Side-chain swaps in a minibinder against a Bacillaceae phospholipase

The target is a phospholipase from Bacillaceae, or possibly one domain of it.

Target sequence: MPRKRKDRRIRRPGFCVFPGYRYCGPGCSGPGEPINAVDAACRAHDECYRIKKDYCACDRAFLKRLKKLQTPETQEGRHAHTLYQYMKVQKTFTCF

Starting sequence of the 85-residue minibinder: NFRKLLWKTIKYEFLAMIAYQELQEYQQERRRRRGGEGSEEVEEQIEQAEENLRVSMREFMRLARLMSGRQLEFAARLFRRLMNQ

Predicted starting complex, target first:
């Protein structure tokens, strides 16, 4: 896979938090279709951040969606749980 | 100003933990496959998780160096509390 050059003077590097995902993580913004329902929820959250001023509301909506996707029985469900725990922390900082 | 620093520090601590968990999971999968079907995909996933861990730990350490010892203690206690929710 070709290496991408990054401008290291300006921003912290972004990355997709789960290998293979396309929309979950800072700077993780596609391209292509989400690989599963958790990735689709991440894409919707990314879009919410892009178009809304109310990041708290975006985080609350994302948490509701992730809560329903959690299950210990599949990798996708475990990823949903991991993101849910992470986003609970983020909501504390965007909502208060 | 400390609120933003605290959030960013805890954020990268969480991201490092996630990367570490993913790395362990795929390292187990590599052992199961032992060069069989899908081994190249697993190696790529390990490489991504290792890079994620490296990047998140570097950023965590950079941010942590901006904190006093007391601020770091507070951040550590807060992180542990959040992990136990």
């Amino acid at each position: 896979m070709p290496r991408k050059r990054k401008d290291r003077r300006i921003r912290r590097p972004g990355f997709c938090v789960f290998p293979g995902y396309r929309y979950c993580g800072p700077g993780c913004s596609g391209p292509g279709e989400p690989i599963n329902a958790v990735d689709a929820a991440c894409r919707a959250h990314d879009e919410c951040y892009r178009i809304k001023k109310d990041y708290c509301a975006c985080d609350r909506a994302f948490l509701k969606r992730l809560k329903k996707l959690q299950t210990p029985e599949t990798q996708e469900g475990r990823h949903a749980h991991t993101l849910y725990q992470y986003m609970k922390v983020q909501k504390t900082f965007t909502c208060f | 100003n400390f609120r933003k620093l605290l959030w960013k520090t805890i954020k990268y601590e969480f991201l490092a933990m996630i990367a570490y968990q993913e790395l362990q999971e795929y390292q187990q999968e590599r052992r199961r496959r032992r060069g069989g079907e899908g081994s190249e995909e697993v190696e790529e996933q390990i490489e991504q998780a290792e890079e994620n861990l490296r990047v998140s730990m570097r950023e965590f350490m950079r941010l942590a160096r901006l904190m006093s010892g007391r601020q770091l203690e507070f951040a550590a206690r807060l992180f542990r509390r959040l992990m136990n929710q």

All structures and changes in binding described here come from computation, not experiment.

The first round applies I10V+L15R+Q21M to the binder's first helix. L15 packs against target F15, P26 and Y86, while I10 and Q21 only graze target V89 and T82, respectively. The combination is predicted to weaken binding severely, and the starting sequence remains the working design. No reliable bound structure emerges. A charged arginine among nonpolar rings is the likeliest cause, although the three swaps cannot be separated.

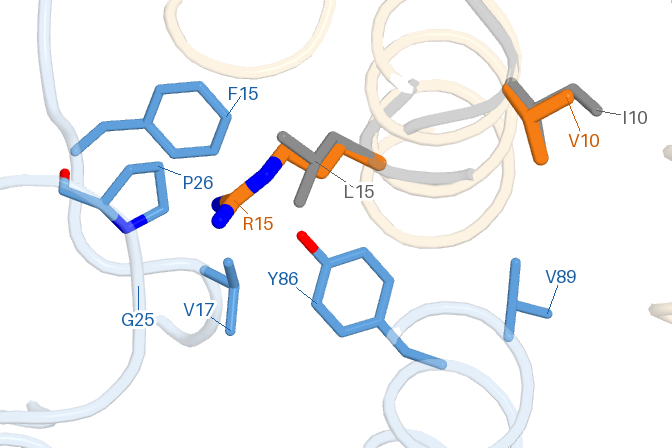
L15R and I10V overlaid on the starting pose near target F15, P26, Y86 and V89, with old side chains gray, new ones orange and target residues blue. Only one of the repeated predictions is pictured each time, with dashes for its possible hydrogen bonds; some don't hold up in repeat predictions, and the text doesn't count them.

Round two makes the single swap E22R. In the first helix, the binder's E22 lies against target F18, P19 and H79 and hydrogen-bonds to the histidine. Following E22R, the modelled complex is far less stable, and the swap is dropped. Its geometry is uncertain, but arginine cannot accept a hydrogen bond as glutamate can, and it would bring positive charge near target R78.

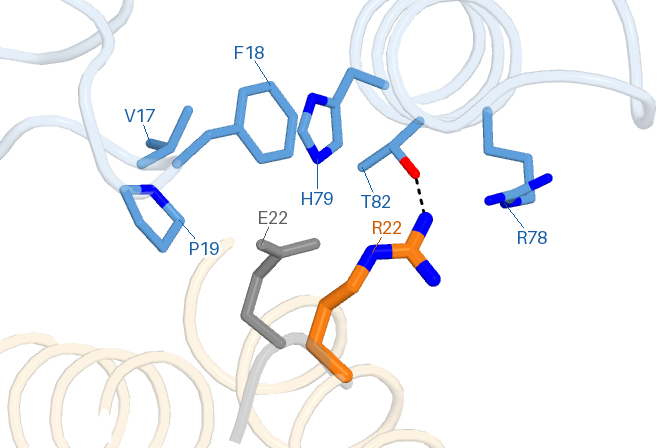
E22R with target F18, P19, R78 and H79.

Round three tries I10Y, where the isoleucine just brushes target V89. With I10Y, the binder likely ranks below the working design, which is retained. The tyrosine packs on target Y86 and V89, but binder L15 loses its contact with Y86. The larger ring may win its place by disturbing a neighbor's packing.

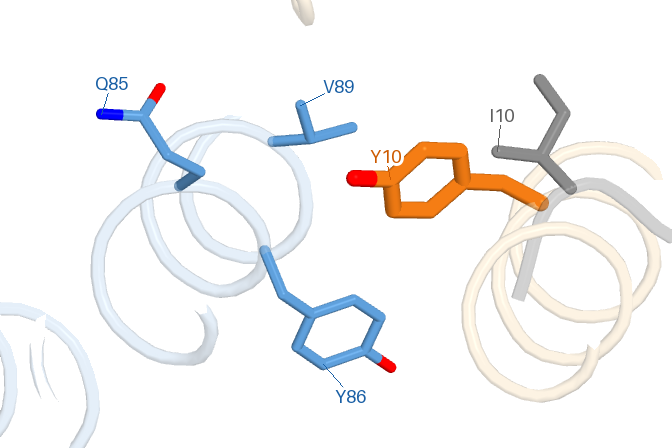
I10Y with target Q85, Y86 and V89.

Round four tests F14W+E22Y. Binder F14 rests on target Y86 and V89, and E22 hydrogen-bonds to target H79. Relative to the working design, the variant sharply reduces predicted binding and is discarded. It cannot be placed on the target with confidence. Both swaps add bulk and could cause crowding, and losing the glutamate may again contribute.

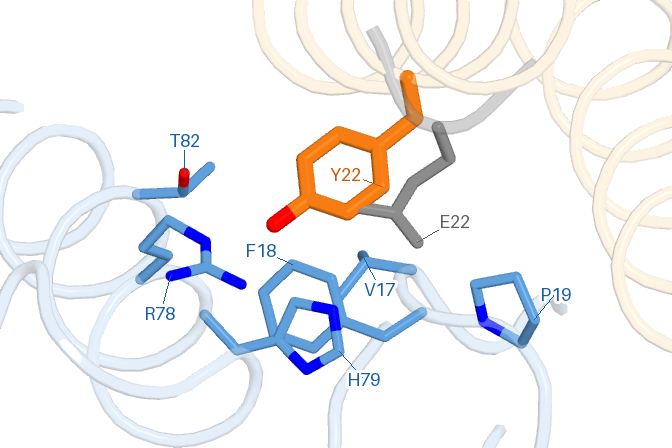
E22Y with target F18, P19, H79 and T82.

Round five introduces Y12F+I18M in the first helix. Binder Y12 has no consistent partner, whereas I18 packs on target F18 and T82. This variant is predicted to be a much worse binder than the working design and is set aside. With no dependable pose, the cause is open, though a flexible methionine may fill this site less well than a compact, branched isoleucine.

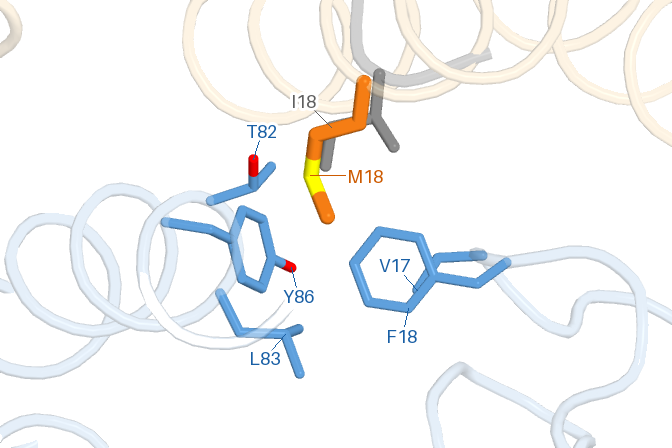
I18M with target F18, T82 and Y86.

Round six moves to the second helix with Q45N, at a glutamine that lies against target P19. The variant gains predicted affinity and becomes the working design. Asparagine keeps the amide on a side chain one carbon shorter and still packs on the proline. The contacts are unchanged and do not explain the gain.

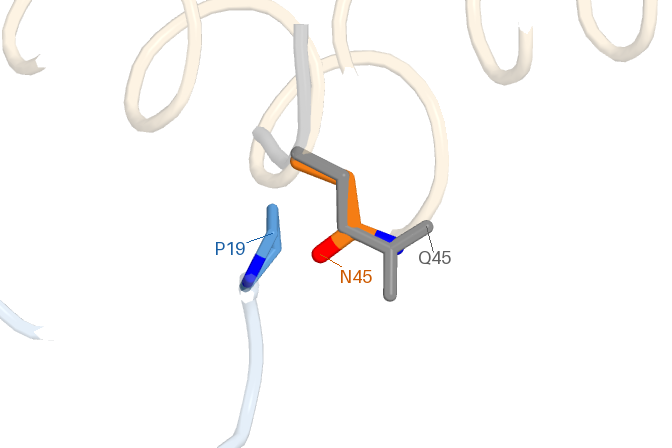
Q45N with target P19.

Round seven places N52W+R58W in the second helix. Binder N52 packs on target F15 and hydrogen-bonds to the backbone of target C16, while R58 makes no lasting contact. The pair greatly weakens predicted binding and is not kept. No trustworthy pose results. Tryptophan is probably too large to sit where the small amide meets the target backbone, though R58W may share the blame.

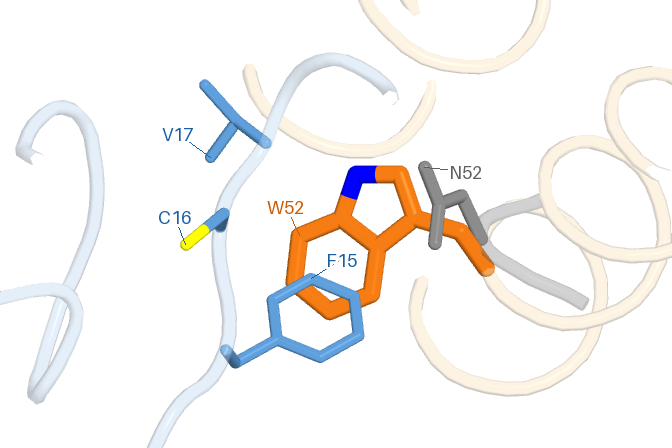
N52W with target F15, C16 and V17.

Round eight combines R3L+E22L. Near the start of the first helix, binder R3 packs on target F93 and hydrogen-bonds to the backbone of target T92, F93 and F96; E22 bonds to target H79. Following these swaps, the complex is predicted to be much less stable, and the working design stands. The binding mode is unresolved. Leucine side chains form no hydrogen bonds, so polar anchors at two distant sites are presumably lost together.

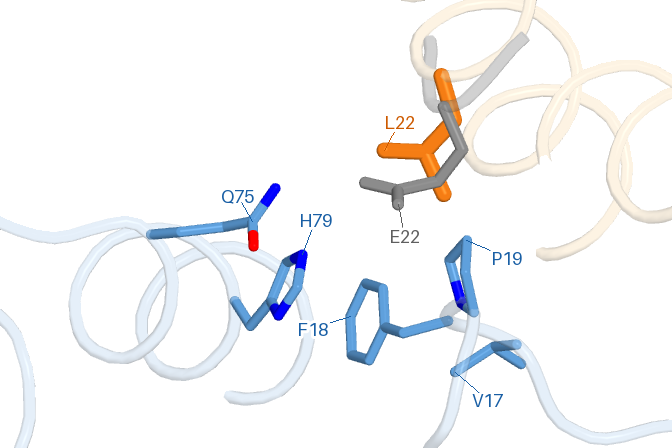
E22L with target F18, P19, Q75 and H79.

Round nine examines N52V+L82M. Binder N52 holds the backbone of target C16, and L82, in the third helix, packs on target V89. With this pair, the binder likely ranks far below the working design, and neither swap is kept. There is no convincing pose to inspect. Valine is small but cannot replace the amide's hydrogen bond, which seems a more probable cause than the mild change to methionine.

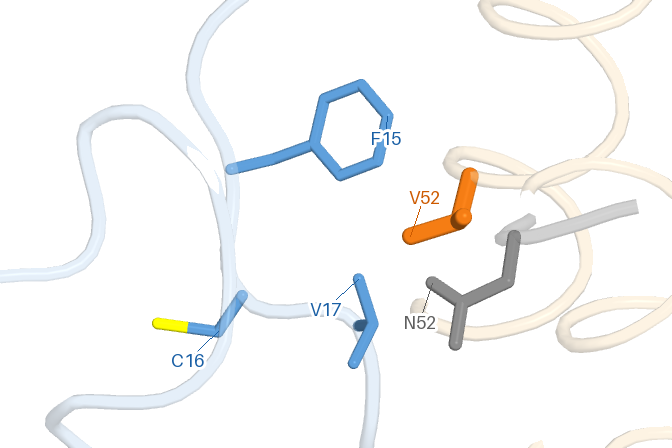
N52V with target F15, C16 and V17.

Round ten brings Q48E+E51R to the second helix. Binder Q48 packs on target P19 and hydrogen-bonds to the backbone of target C16, while E51 has no regular partner. The variant improves predicted binding and becomes the working design. E48 stays on P19, bonds instead to the backbone of target G20, and forms a salt bridge with target R12. An acid plausibly suits this arginine-rich stretch of the target. R51 makes no steady contact, but an indirect contribution cannot be excluded.

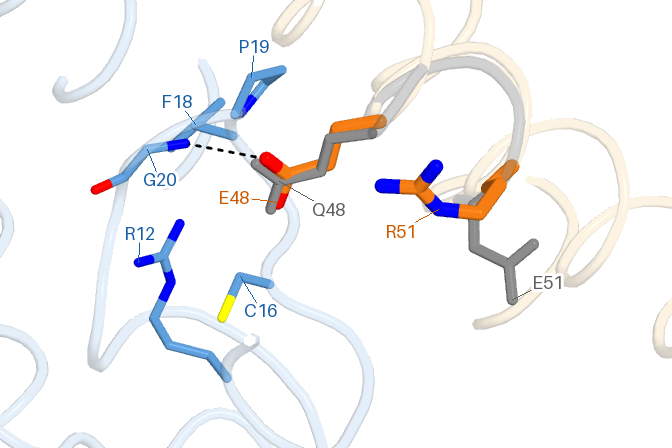
Q48E and E51R with target R12, C16, P19 and G20.

Round eleven pairs N45D+L82P, at binder residues that pack on target P19 and V89, respectively. The result is predicted to be a far worse binder than the working design and is rejected. No reliable complex is obtained. Proline lacks the backbone NH that a helix uses and may distort the third helix, so the outcome says little about aspartate at 45.

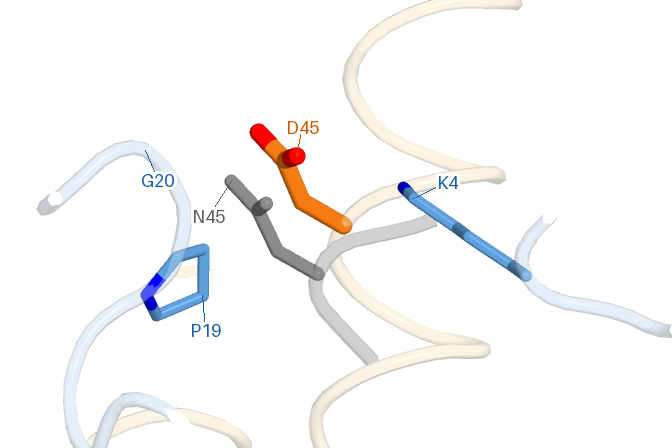
N45D with target K4, P19 and G20.

Round twelve tries Q21E+S56Y. Binder Q21 lightly touches target T82, and S56, in the second helix, sits against target F15. The variant loses much of its predicted affinity and is not carried forward. Its pose is undetermined. A site that fits serine may have no room for tyrosine, although the new charge at 21 could also matter.

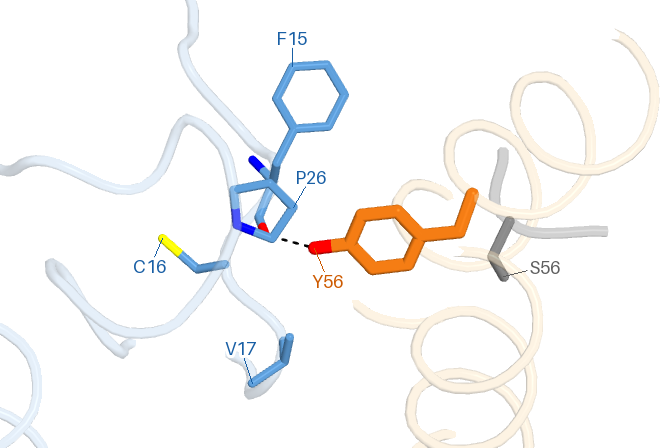
S56Y with target F15, C16, V17 and P26.

Round thirteen tests E22W+N52M, replacing the binder's hydrogen-bond partners for target H79 and the C16 backbone. The pair is predicted to weaken binding drastically, leaving the working design in place. Again no credible pose appears. Every replacement at either position has accompanied a large predicted loss, suggesting that hydrophobic side chains cannot stand in for these polar groups.

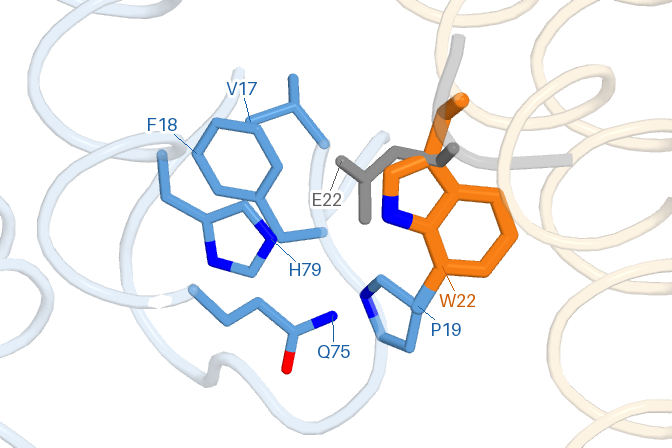
E22W with target F18, P19, Q75 and H79.

Round fourteen makes Y26Q+E48M. Binder Y26, in the first helix, packs on target P19 and hydrogen-bonds to target Q75, while E48 engages target R12, P19 and G20. Following the swaps, the modelled complex is about equally stable, and the working design is unchanged. Q26 only skims P19 and Q75, and M48 trades polar bonds for packing on target C16, F18 and P19. Elsewhere, binder I18 reaches target Y86, while binder R3 and E22 stop packing on target F93 and F18, respectively. New nonpolar contact may roughly offset what is lost.

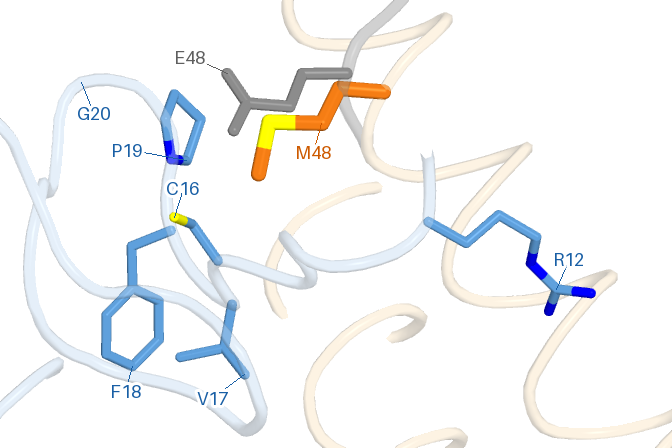
E48M with target R12, C16, F18, P19 and G20.

Round fifteen applies N45K+L82Q, where the binder's asparagine touches target P19 and its leucine target V89. With these swaps, the binder likely ranks alongside the working design, and they are not adopted. Both new side chains keep the old partners, and binder L15 adds contact with target V17. The two positions appear to tolerate long polar residues, whose carbon stems can still pack.

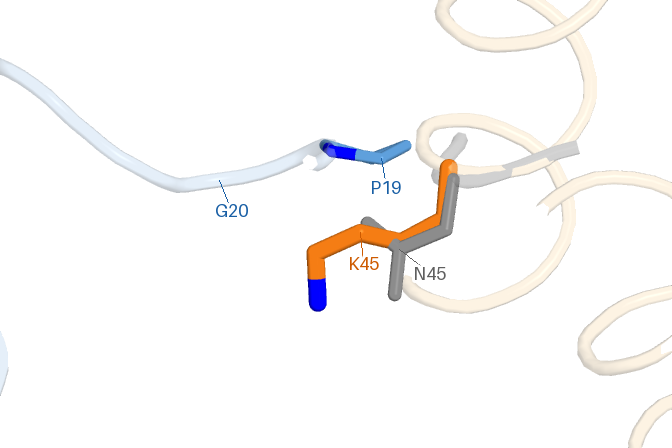
N45K with target P19 and G20.

Round sixteen introduces K4R+V55I. Binder K4, in the first helix, has no persistent contact, and V55, in the second, packs on target F15. The variant improves predicted binding and becomes the working design. R4 likewise has no steady partner, and I55 still meets F15. Its extra carbon may fit the ring more snugly, but the contacts show no difference and neither swap is tested alone.

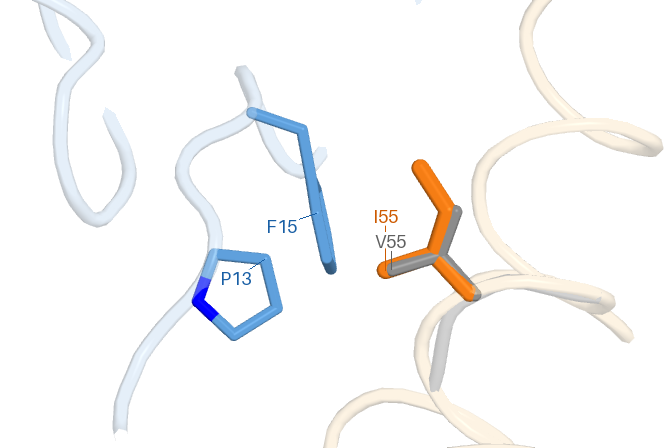
V55I with target P13 and F15, with the earlier binder overlaid on the variant's pose.

Round seventeen tests Y12T+Y26R. In the current model, binder Y12 packs on target R12, and Y26 lies on target P19 while bonding to target Q75. The variant is predicted to be a much worse binder than the working design and is dropped. It yields no dependable pose. Since glutamine at 26 was tolerated alongside E48M, loss of that ring is probably not the whole explanation. Positive charge facing a basic target, or the shorter residue at 12, may be responsible.

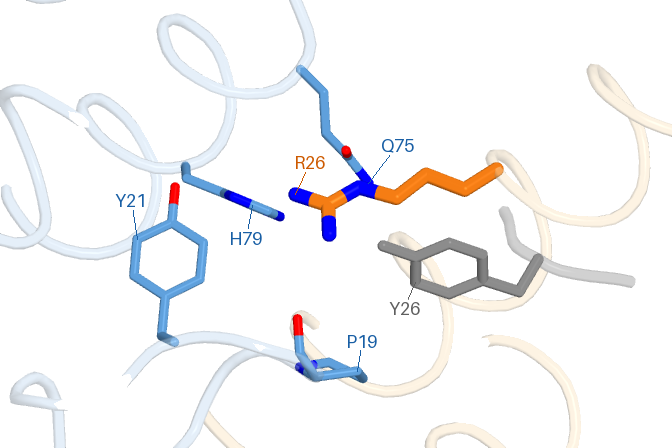
Y26R overlaid on the working design's pose, with target P19, Y21, Q75 and H79.

Round eighteen combines R3F+F14Q+E47R. Binder R3 packs on target F93 and bonds to the backbone of target F93 and F96; binder F14 rests on target Q85, Y86 and V89; and E47, in the second helix, has no stable contact. The variant gains predicted affinity and becomes the working design. The pose shifts. F3 packs on F93 and F96, Q14 keeps Y86 and V89 while hydrogen-bonding to target Q90, and R47 finds no steady partner.

In the new pose, binder W7 gives up packing on target V89 and Q90, hydrogen-bonds to Q90 instead and rests on target T94. Binder I10 reaches target F93, and binder K11 leaves target Y86. Aromatic packing and new hydrogen bonds may together seat the first helix better, though no single swap can be credited. The result also suggests that the earlier loss with R3L+E22L owed more to position 22.

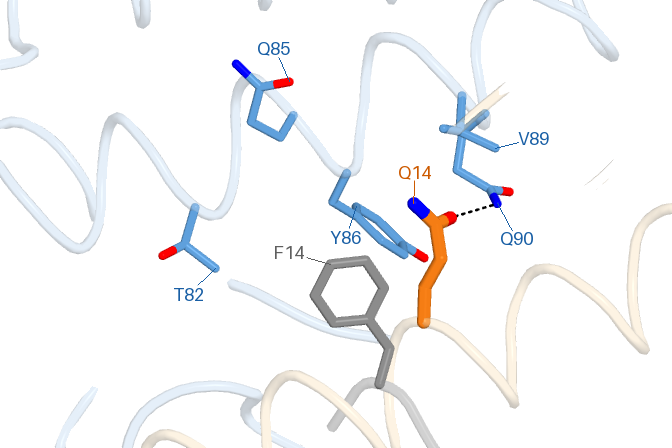
F14Q with target Q85, Y86, V89 and Q90.

Round nineteen places R70E+L72R+R80E in the third helix, at residues with no sustained target contact. The swaps have essentially no effect on predicted binding and are not kept. The new side chains also stay clear of the target, which probably explains the indifference. Binder E48 loses its salt bridge, by now made with target R9, at no evident cost.

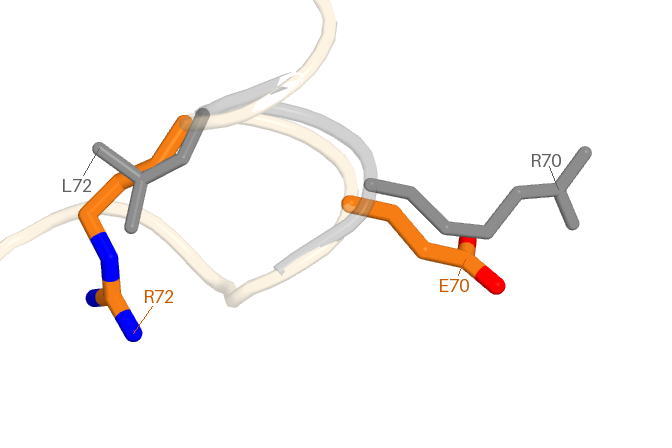
R70E and L72R, with no target residue close enough to be drawn.

The best design is therefore the one from round eighteen, carrying R3F+K4R+F14Q+Q45N+E47R+Q48E+E51R+V55I. It is predicted to bind far better than the starting design, and its interface is modelled with confidence.

Final sequence: NFFRLLWKTIKYEQLAMIAYQELQEYQQERRRRRGGEGSEEVEENIREAERNLRISMREFMRLARLMSGRQLEFAARLFRRLMNQ

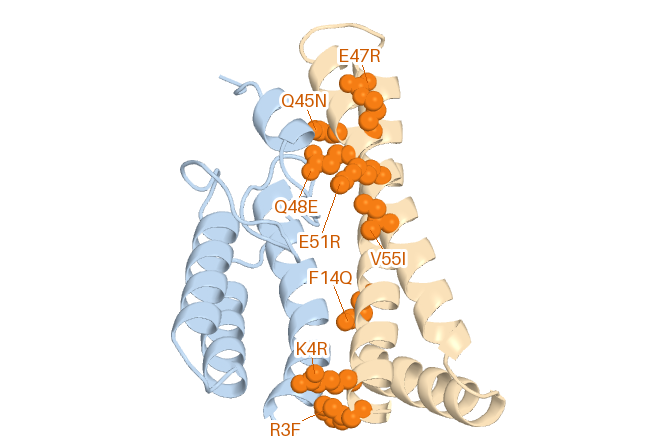
The whole final complex, with the target pale blue, the binder pale orange and side chains that differ from the start as orange spheres.

The predictions favor a binder whose first helix carries most of the interface, supported by the second. Toward the target's C-terminus, the preferred arrangement has aromatic F3 and W7, with aliphatic L6 and I10, around target F93, and a glutamine at 14 bonding to target Q90. In the middle, hydrophobic L15 and I18 cover target F15, F18 and Y86. The best-supported polar requirement is glutamate at 22, against target H79, followed by asparagine at 52, against the target C16 backbone, though the latter was only replaced in combination.

Around this core, the favored design offers acids to the target's arginines, with binder E25 at target R78 and E48 near target R9 or R12. Binder Y26, N45 and E48 surround target P19, and serine at 56 sits against target F15. Positions 45, 48 and 82 appear to allow some variety, and 70, 72 and 80 tolerate changes of charge. The predictions argue against arginine at 22 and tyrosine at 10. Less directly, they discourage arginine at 15 or 26, methionine at 18, large rings at 22, 52 or 56, proline at 82, and any swap that strips the hydrogen bonds from 22 or 52.